Researcher: A leucine with glutamates close on either side sits on a helix of our target, a carrier domain-containing protein from Actinomycetes. A 91-residue minibinder is modelled against it.

The target sequence is: MTAPEAQVDTELRPRVVEAMTEVIARLSERDGPVTEDMDMADELGLSSSLGLELLLEVEERLGVQIDVENMRTDELRTVGQLATFIASHCRPW

The starting binder sequence is: SSLKEDAIPLLKALIDLAKNGKDPVLKKHAQKGLDAIKEVLGLDPDASPDEVAAALPNFTRSQLRDAFRGVMDYLDSDPAAAGTKAWLAKQ

The predicted pose of the binder on its target:
């Protein structure tokens, strides 16, 4: 399900997923692969400063500013949901 | 539902550690993180921890994210701050 307010940039989304996966692999205390269906807080432990650190590192890697003012984290629980949000709610630096 | 899109609770936790921390090493590096918050947000360098905490709601989410980035940049720059960074990750 895409974000209701914006069109997903289909070229950007794979780059977002790759960046998120690489950052999560460094930040996560859990073994195993990172998949888009995983809950970032409950399965990957990203419920504190690690979650905010993920956002900052994705911004840095991709050279984008994520529109955090419109982010509703109660609706963005999985890696894939966040990736879709980022791919539809950011702008170049 | 806990991916933090709002830095205020984390910044407040760091400020409280800077003010009330029992471990002197954790407290020291939290105080340096507080200095970074003041610098990034353009607050008075002599503002008390309580004054900084009270000011946080006046800033946008983007400004507060930038303050958190400033804290993390400091904590990453000093190996002695590793314990304080780990403490913050548990908040």
């Amino acid at each position: 399900m895409t974000a209701p307010e914006a069109q997903v940039d289909t070229e950007l989304r794979p780059r977002v997923v790759e960046a998120m996966t690489e950052v999560i692999a460094r930040l996560s205390e859990r073994d195993g692969p990172v998949t888009e269906d995983m809950d970032m807080a409950d399965e990957l432990g990203l419920s504190s400063s690690l979650g905010l650190e993920l956002l900052l590192e994705v911004e840095e890697r991709l050279g984008v500013q994520i529109d955090v003012e419109n982010m509703r984290t109660d609706e963005l629980r999985t890696v894939g949901q966040l990736a879709t949000f980022i791919a539809s709610h950011c702008r170049p630096w | 539902s806990s991916l933090k899109e709002d830095a205020i609770p984390l910044l407040k936790a760091l400020i409280d550690l800077a003010k009330n921390g029992k471990d002197p090493v954790l407290k020291k590096h939290a105080q340096k993180g507080l200095d970074a918050i003041k610098e990034v947000l353009g607050l008075d360098p002599d503002a008390s921890p309580d004054e900084v905490a009270a000011a946080l709601p006046n800033f946008t989410r983007s400004q507060l994210r930038d303050a958190f980035r400033g804290v993390m940049d400091y904590l990453d720059s000093d190996p002695a701050a590793a314990g304080t960074k780990a403490w913050l990750a548990k908040q």

How do they meet?

Modeller: That leucine is target L56, and F68, R65 and R69 from the binder's fourth helix lie against it. The binder's first and fifth helices also reach the target. All structures here are predicted, and every change in binding is computed from them rather than measured.

Researcher: Binder F68 rests against target S49, L52 and L56. What does F68H do?

Modeller: The modelled interaction gets much weaker, and the mutant cannot be placed reliably on the target. Histidine is smaller and more polar, so it probably covers the two leucines poorly. The starting design stays.

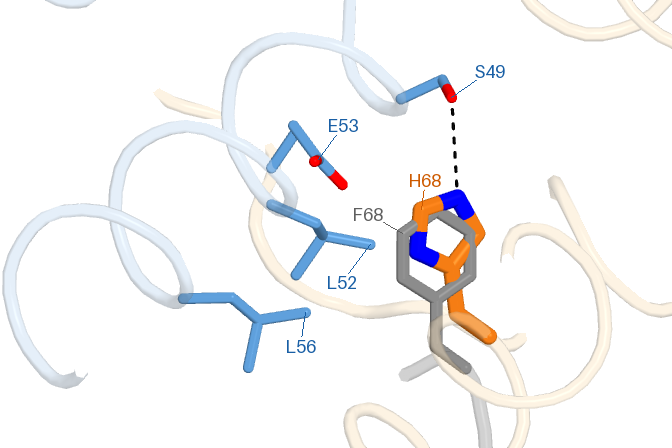
F68H near target S49, L52, E53 and L56, with the old side chain gray, the new one orange and target residues blue. Throughout, dashed lines are the polar contacts of just the one model drawn; the description keeps to bonds found in a majority of the models.

Researcher: What about K4H/F68N? Besides changing that phenylalanine, it replaces a first-helix lysine that only grazes target S47, S48 and L52.

Modeller: This weakens the modelled interaction, again leaving no trustworthy pose. Losing the hydrophobic ring is a plausible cause, though the two substitutions cannot be separated.

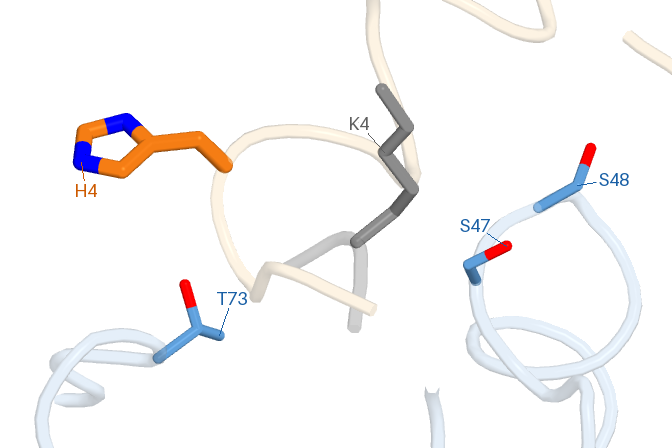
K4H near target S47, S48 and T73, with the mutant laid onto the earlier pose.

Researcher: Binder L3 touches target M40 and G51, while binder D76 sits near the like-charged target E53. How does L3Y/D76K fare?

Modeller: The modelled interaction gets stronger, making this the best design so far. Y3 lies against target L52, L55 and V68, and K76 forms a salt bridge with target E57, although binder E5 loses its packing on target M71 and T73. An aromatic ring on a hydrophobic patch and relief of charge repulsion could each help, but neither is isolated here.

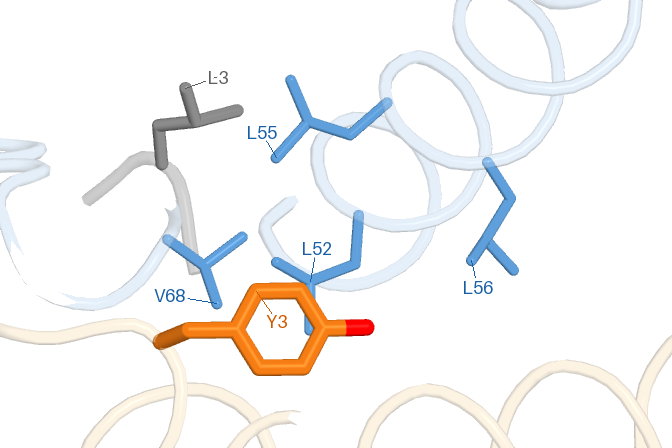
L3Y near target L52, L55, L56 and V68, with the old binder laid onto the new pose.

Researcher: With both carried forward, what does L88T do? This fifth-helix leucine hydrogen-bonds to target S49 through its backbone.

Modeller: It makes the modelled interaction far weaker, with no dependable placement. Threonine has the same backbone, so that bond alone doesn't explain it. Perhaps leucine steadies the helix in a way that a short, beta-branched residue cannot.

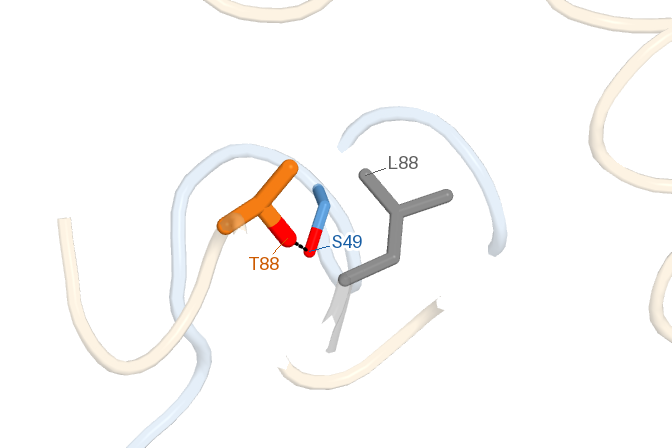
L88T beside target S49.

Researcher: Binder R69 lies on target L56, hydrogen-bonds to its backbone and pairs with target E59. What happens with R69V?

Modeller: The modelled interaction gets weaker. Valine still touches L56 but makes neither polar contact, which probably accounts for the drop. Binder L10, K76 and A89 also lose contacts with target L52, E57 and L50, respectively.

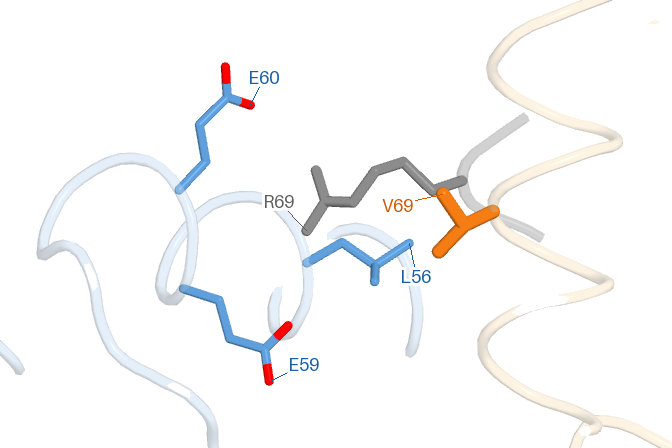
R69V near target L56, E59 and E60.

Researcher: And R69P, replacing the same arginine?

Modeller: Here the modelled interaction is much weaker, and the pose is uncertain. Proline removes the charge too, and lacks the backbone hydrogen a helix uses, so it may also distort the fourth helix.

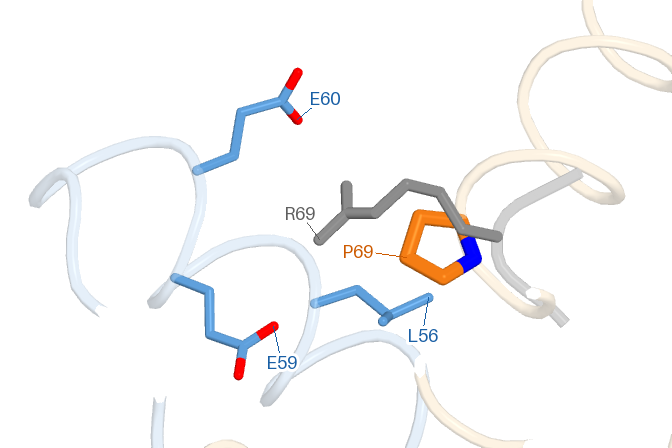
R69P near target L56, E59 and E60, with the mutant laid onto the earlier pose.

Researcher: Binder S2, in the opening loop, just brushes target M71. What comes of S2T?

Modeller: A stronger modelled interaction, so T2 joins the best design so far. It only skims target T73, while binder R65 gains a hydrogen bond to the backbone of target I66. The local contacts explain little; a small shift in seating may be responsible.

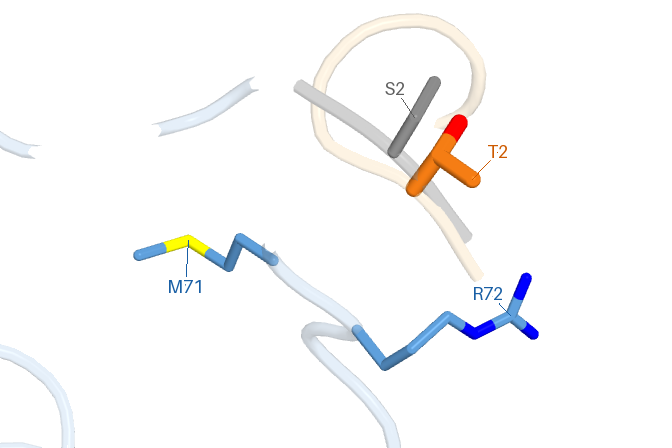
S2T near target M71 and R72.

Researcher: Binder F68 now covers target L52 and L56, and the backbone of binder L88 still bonds to target S49. What about F68P/L88I?

Modeller: The modelled interaction weakens sharply, and no reliable arrangement emerges. Proline removes the ring and may bend the fourth helix, while beta-branched isoleucine may unsettle the fifth. Either or both could be responsible.

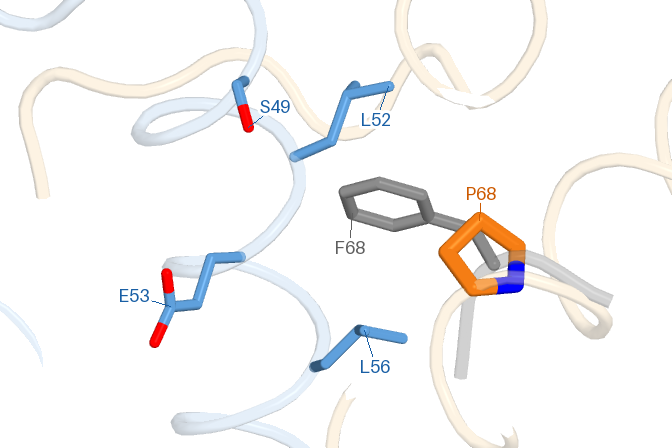
F68P near target S49, L52, E53 and L56, with the mutant laid onto the earlier pose.

Researcher: Binder R61 begins the fourth helix. It touches target V68 and E69, hydrogen-bonding to E69 through both backbone and side chain. What does R61A do?

Modeller: The modelled interaction gets much stronger, and this becomes the best design so far. Alanine keeps the packing and the bond from its own backbone. Binder T60 gains a hydrogen bond to target E69, and binder Y3 gains a backbone-to-backbone bond with target M71. Removing the bulky arginine probably lets this target loop settle closer.

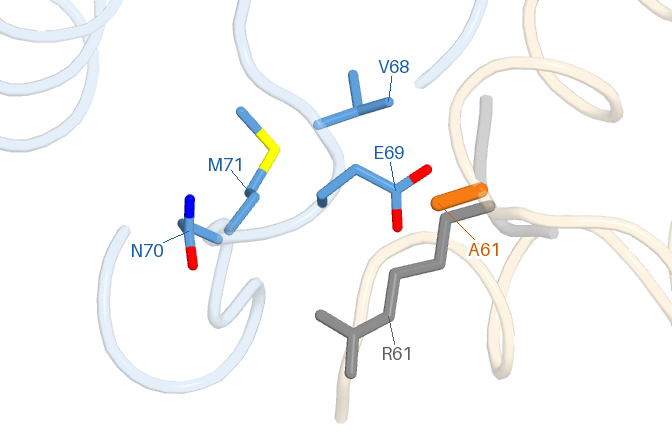
R61A near target V68, E69, N70 and M71.

Researcher: In that design, binder K76 on the fourth helix pairs with target E57 and E60. How does K76G compare?

Modeller: The modelled interaction is about the same, so lysine stays. Glycine makes no steady target contact, and the bridge from binder K85 to target E53 also goes. These charge pairs apparently add little, perhaps because water competes for them.

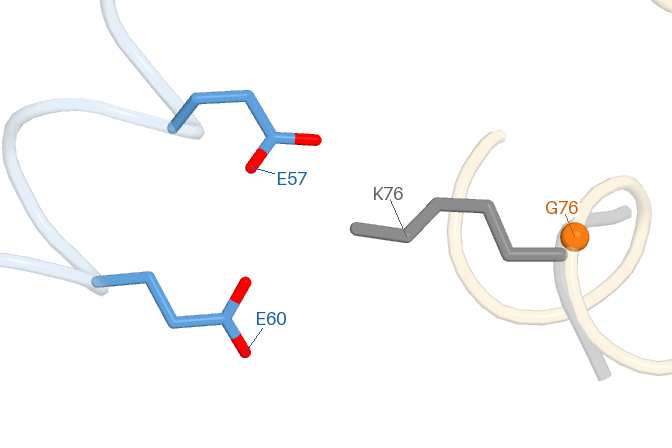
K76G near target E57 and E60.

Researcher: Binder D6, on the first helix, touches and hydrogen-bonds to target T73. What about D6H?

Modeller: There is no real change in the modelled interaction. Histidine keeps those contacts, bonds to target S48 and touches target L52. However, binder Y3 loses its contacts with target M71, and binder T2 leaves target R72, so gains and losses may cancel.

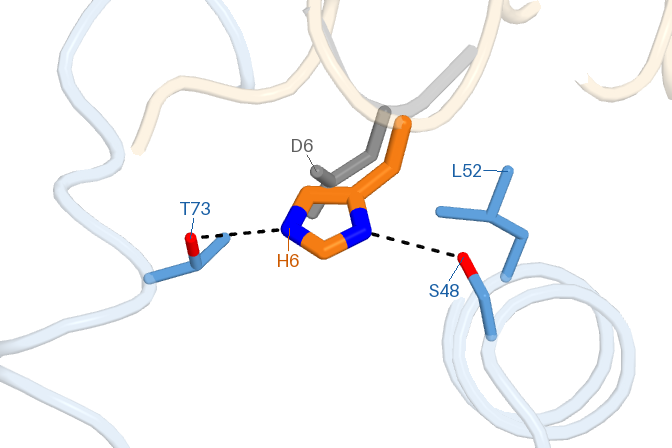
D6H near target S48, L52 and T73.

Researcher: On the fifth helix, binder A89 touches target L50 and bonds through its backbone to target S47. What does A89R bring?

Modeller: The modelled interaction holds level. Arginine keeps both contacts and pairs with target E53, but approaches the positive target R26. Binder K76 trades target E60 for E53, while binder K85 loses E53. This looks like a reshuffling of charge partners without net benefit.

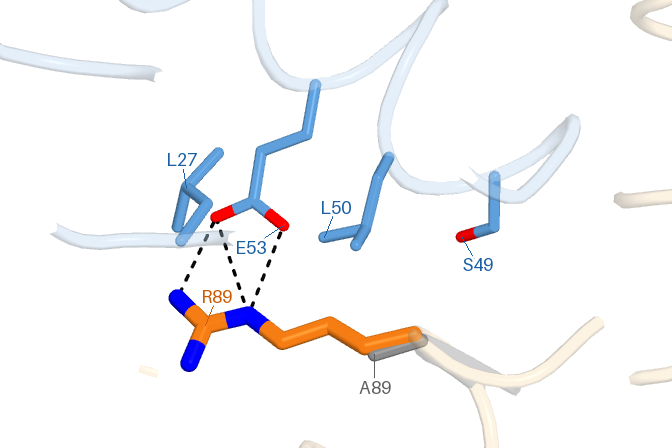
A89R near target L27, S49, L50 and E53.

Researcher: Take T60N/K76Y. Binder T60 bonds from a loop to target E69, and binder K76 has its bridges to target E57 and E60.

Modeller: Together they leave the modelled interaction much as it was. N60 touches target E69 without the bond, and Y76 both touches and bonds to target E53. Binder S62 loses a hydrogen bond to E69, and binder K85 its bridge to E53. The new contacts may offset the lost ones.

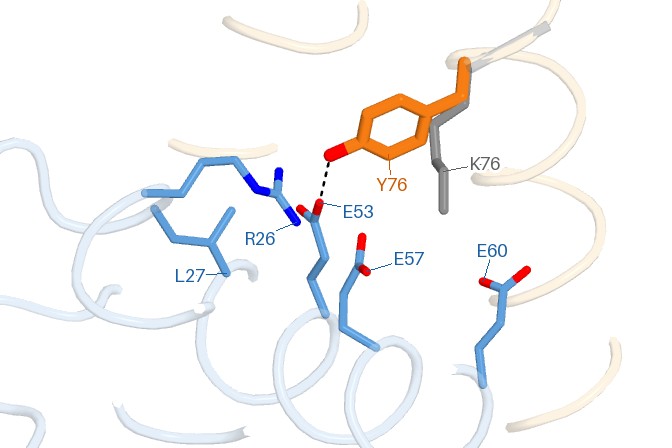
K76Y near target R26, L27, E53, E57 and E60.

Researcher: Binder Y3 sits among target L52, L55, V68 and M71, with its backbone bonded to that of M71. How does Y3W do?

Modeller: The modelled interaction gets weaker. Tryptophan keeps the backbone bond and most of the packing, but exchanges target L55 for T73. Binder M72 loses target L56, and binder K76 loses target E60. The larger ring may fit less deeply and displace the fourth helix.

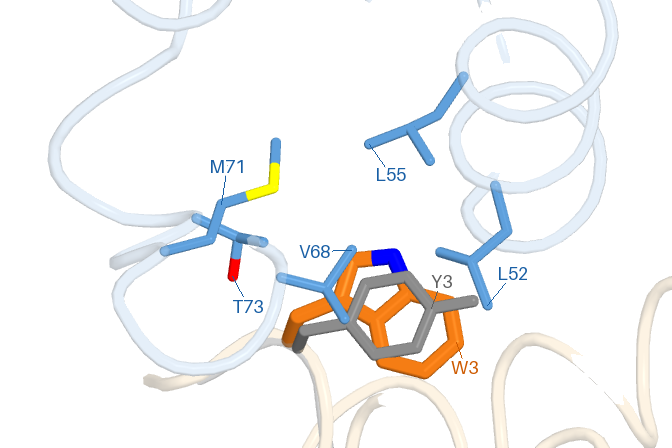
Y3W near target L52, L55, V68, M71 and T73.

Researcher: Back at binder D6, with its packing and hydrogen bond on target T73, what does D6N do?

Modeller: It leaves the modelled interaction essentially unchanged. Asparagine keeps only the bond. Binder R65 gains packing on target E59, while binder T2 and Y3 lose target R72 and M71, respectively. The negative charge here seems dispensable.

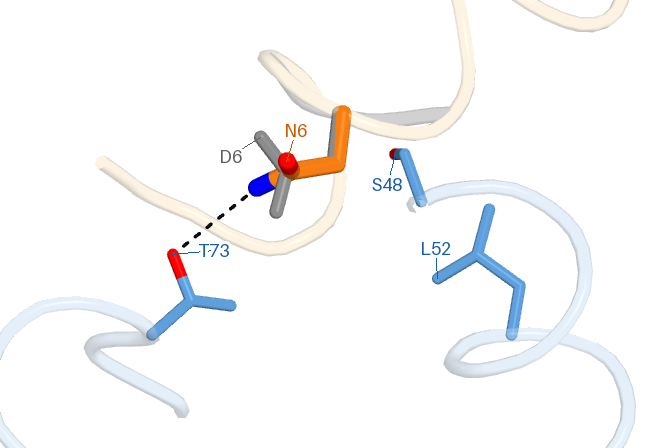
D6N near target S48, L52 and T73.

Researcher: And D6T, at that same contact with target T73?

Modeller: The modelled interaction again stays level. Threonine bonds to T73 and touches target L52, and binder K76 gains a bridge to target E53. Binder Y3 loses its backbone bond, and binder R65 loses target I66 and V68. Various side chains able to bond to T73 appear to serve equally.

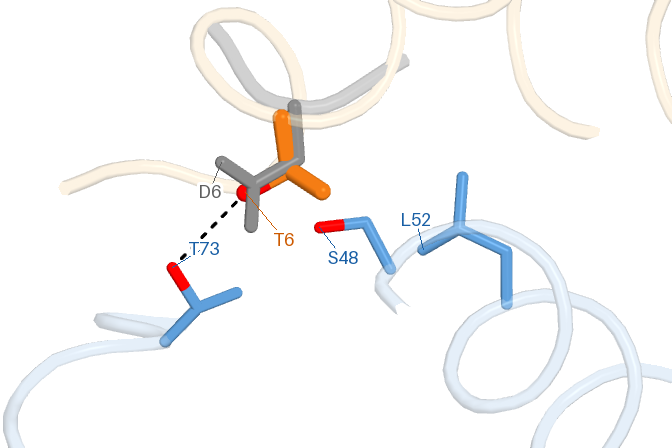
D6T near target S48, L52 and T73.

Researcher: What about D6A/L88K, replacing both that aspartate and the leucine whose backbone bonds to target S49?

Modeller: This mutant has a far weaker modelled interaction. A6 touches target L52 without bonding to T73, and K88 pairs with target E53 but loses the S49 bond. Binder T2 and Y3 also lose target R72 and M71. The L88T result makes losing leucine a suspect, though D6A may contribute.

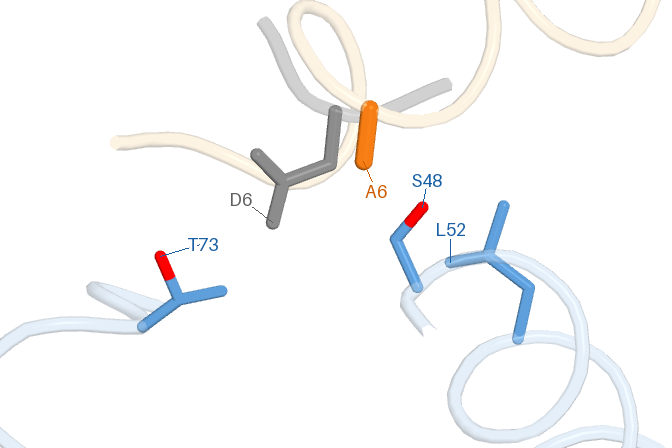
D6A near target S48, L52 and T73.

Researcher: Y3T/S62H changes the tyrosine on target L52, L55, V68 and M71, plus a fourth-helix serine bonded to target E69 through backbone and side chain. What follows?

Modeller: The modelled interaction weakens. T3 reaches only target V68, touching it and bonding to its backbone. H62 lies against target D67, V68 and E69, keeping its backbone bond but not the side-chain one. Binder L10 gains target S48, but binder R65 loses target I66 and V68, and binder M72 loses target L56. Uncovering the hydrophobic patch is a likely cause, though S62H may share responsibility.

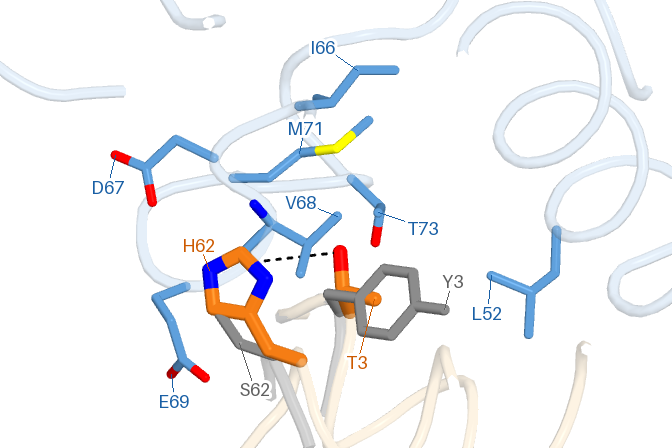
Y3T/S62H near target L52, I66, D67, V68, E69, M71 and T73.

Researcher: Binder K85, on the fifth helix, forms a salt bridge with target E53. What does K85R do?

Modeller: The modelled interaction comes out about equal. Arginine keeps the bridge but sits near target R26, and binder R69 gains a bond to the backbone of target L56. Either positive residue seems adequate.

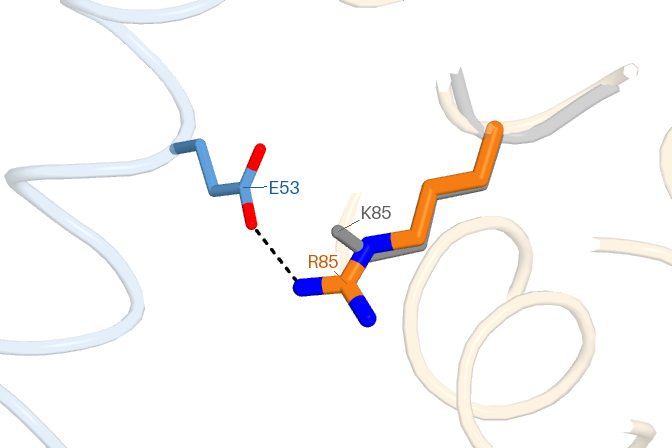
K85R beside target E53.

Researcher: Which design ranks highest overall?

Modeller: The one carrying S2T/L3Y/R61A/D76K, whose modelled interaction is much stronger than that of the start.

Its sequence is: STYKEDAIPLLKALIDLAKNGKDPVLKKHAQKGLDAIKEVLGLDPDASPDEVAAALPNFTASQLRDAFRGVMDYLKSDPAAAGTKAWLAKQ

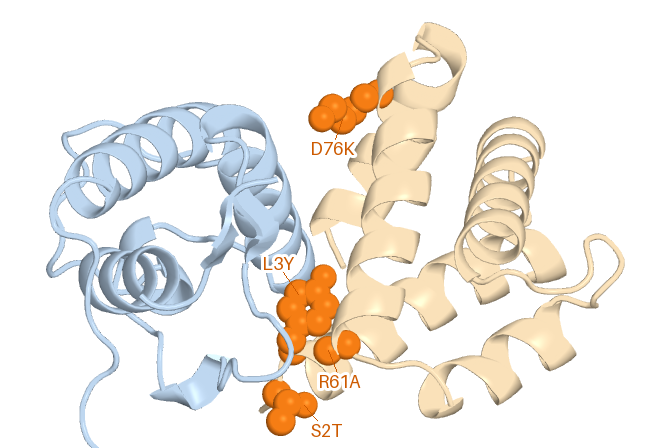
The whole final complex, with the target pale blue, the binder pale orange and the side chains that differ from the start as orange spheres.

Researcher: What does this target want from a binder?

Modeller: The predictions favor aromatic cover for its hydrophobic patch: binder F68 over target L52 and L56, and binder Y3 among target L52, L55, V68 and M71. Fit appears to matter, since tryptophan at position 3 does less well. Binder R69 suits the border of the patch, where it can lie on target L56 and pair with target E59.

Against the target loop around V68 and E69, they strongly favor a small alanine over arginine at binder position 61. They also prefer threonine to serine at position 2, and retaining leucine at 88, though the contacts explain neither well.

Binder position 6 accepts several hydrogen-bonding side chains, and the salt bridges altered at 76, 85 and 89 make little difference to predicted binding. What the predictions disfavor is proline in the fourth helix, polar replacements for binder F68 or L88, and a short hydrophobic side chain in place of binder R69.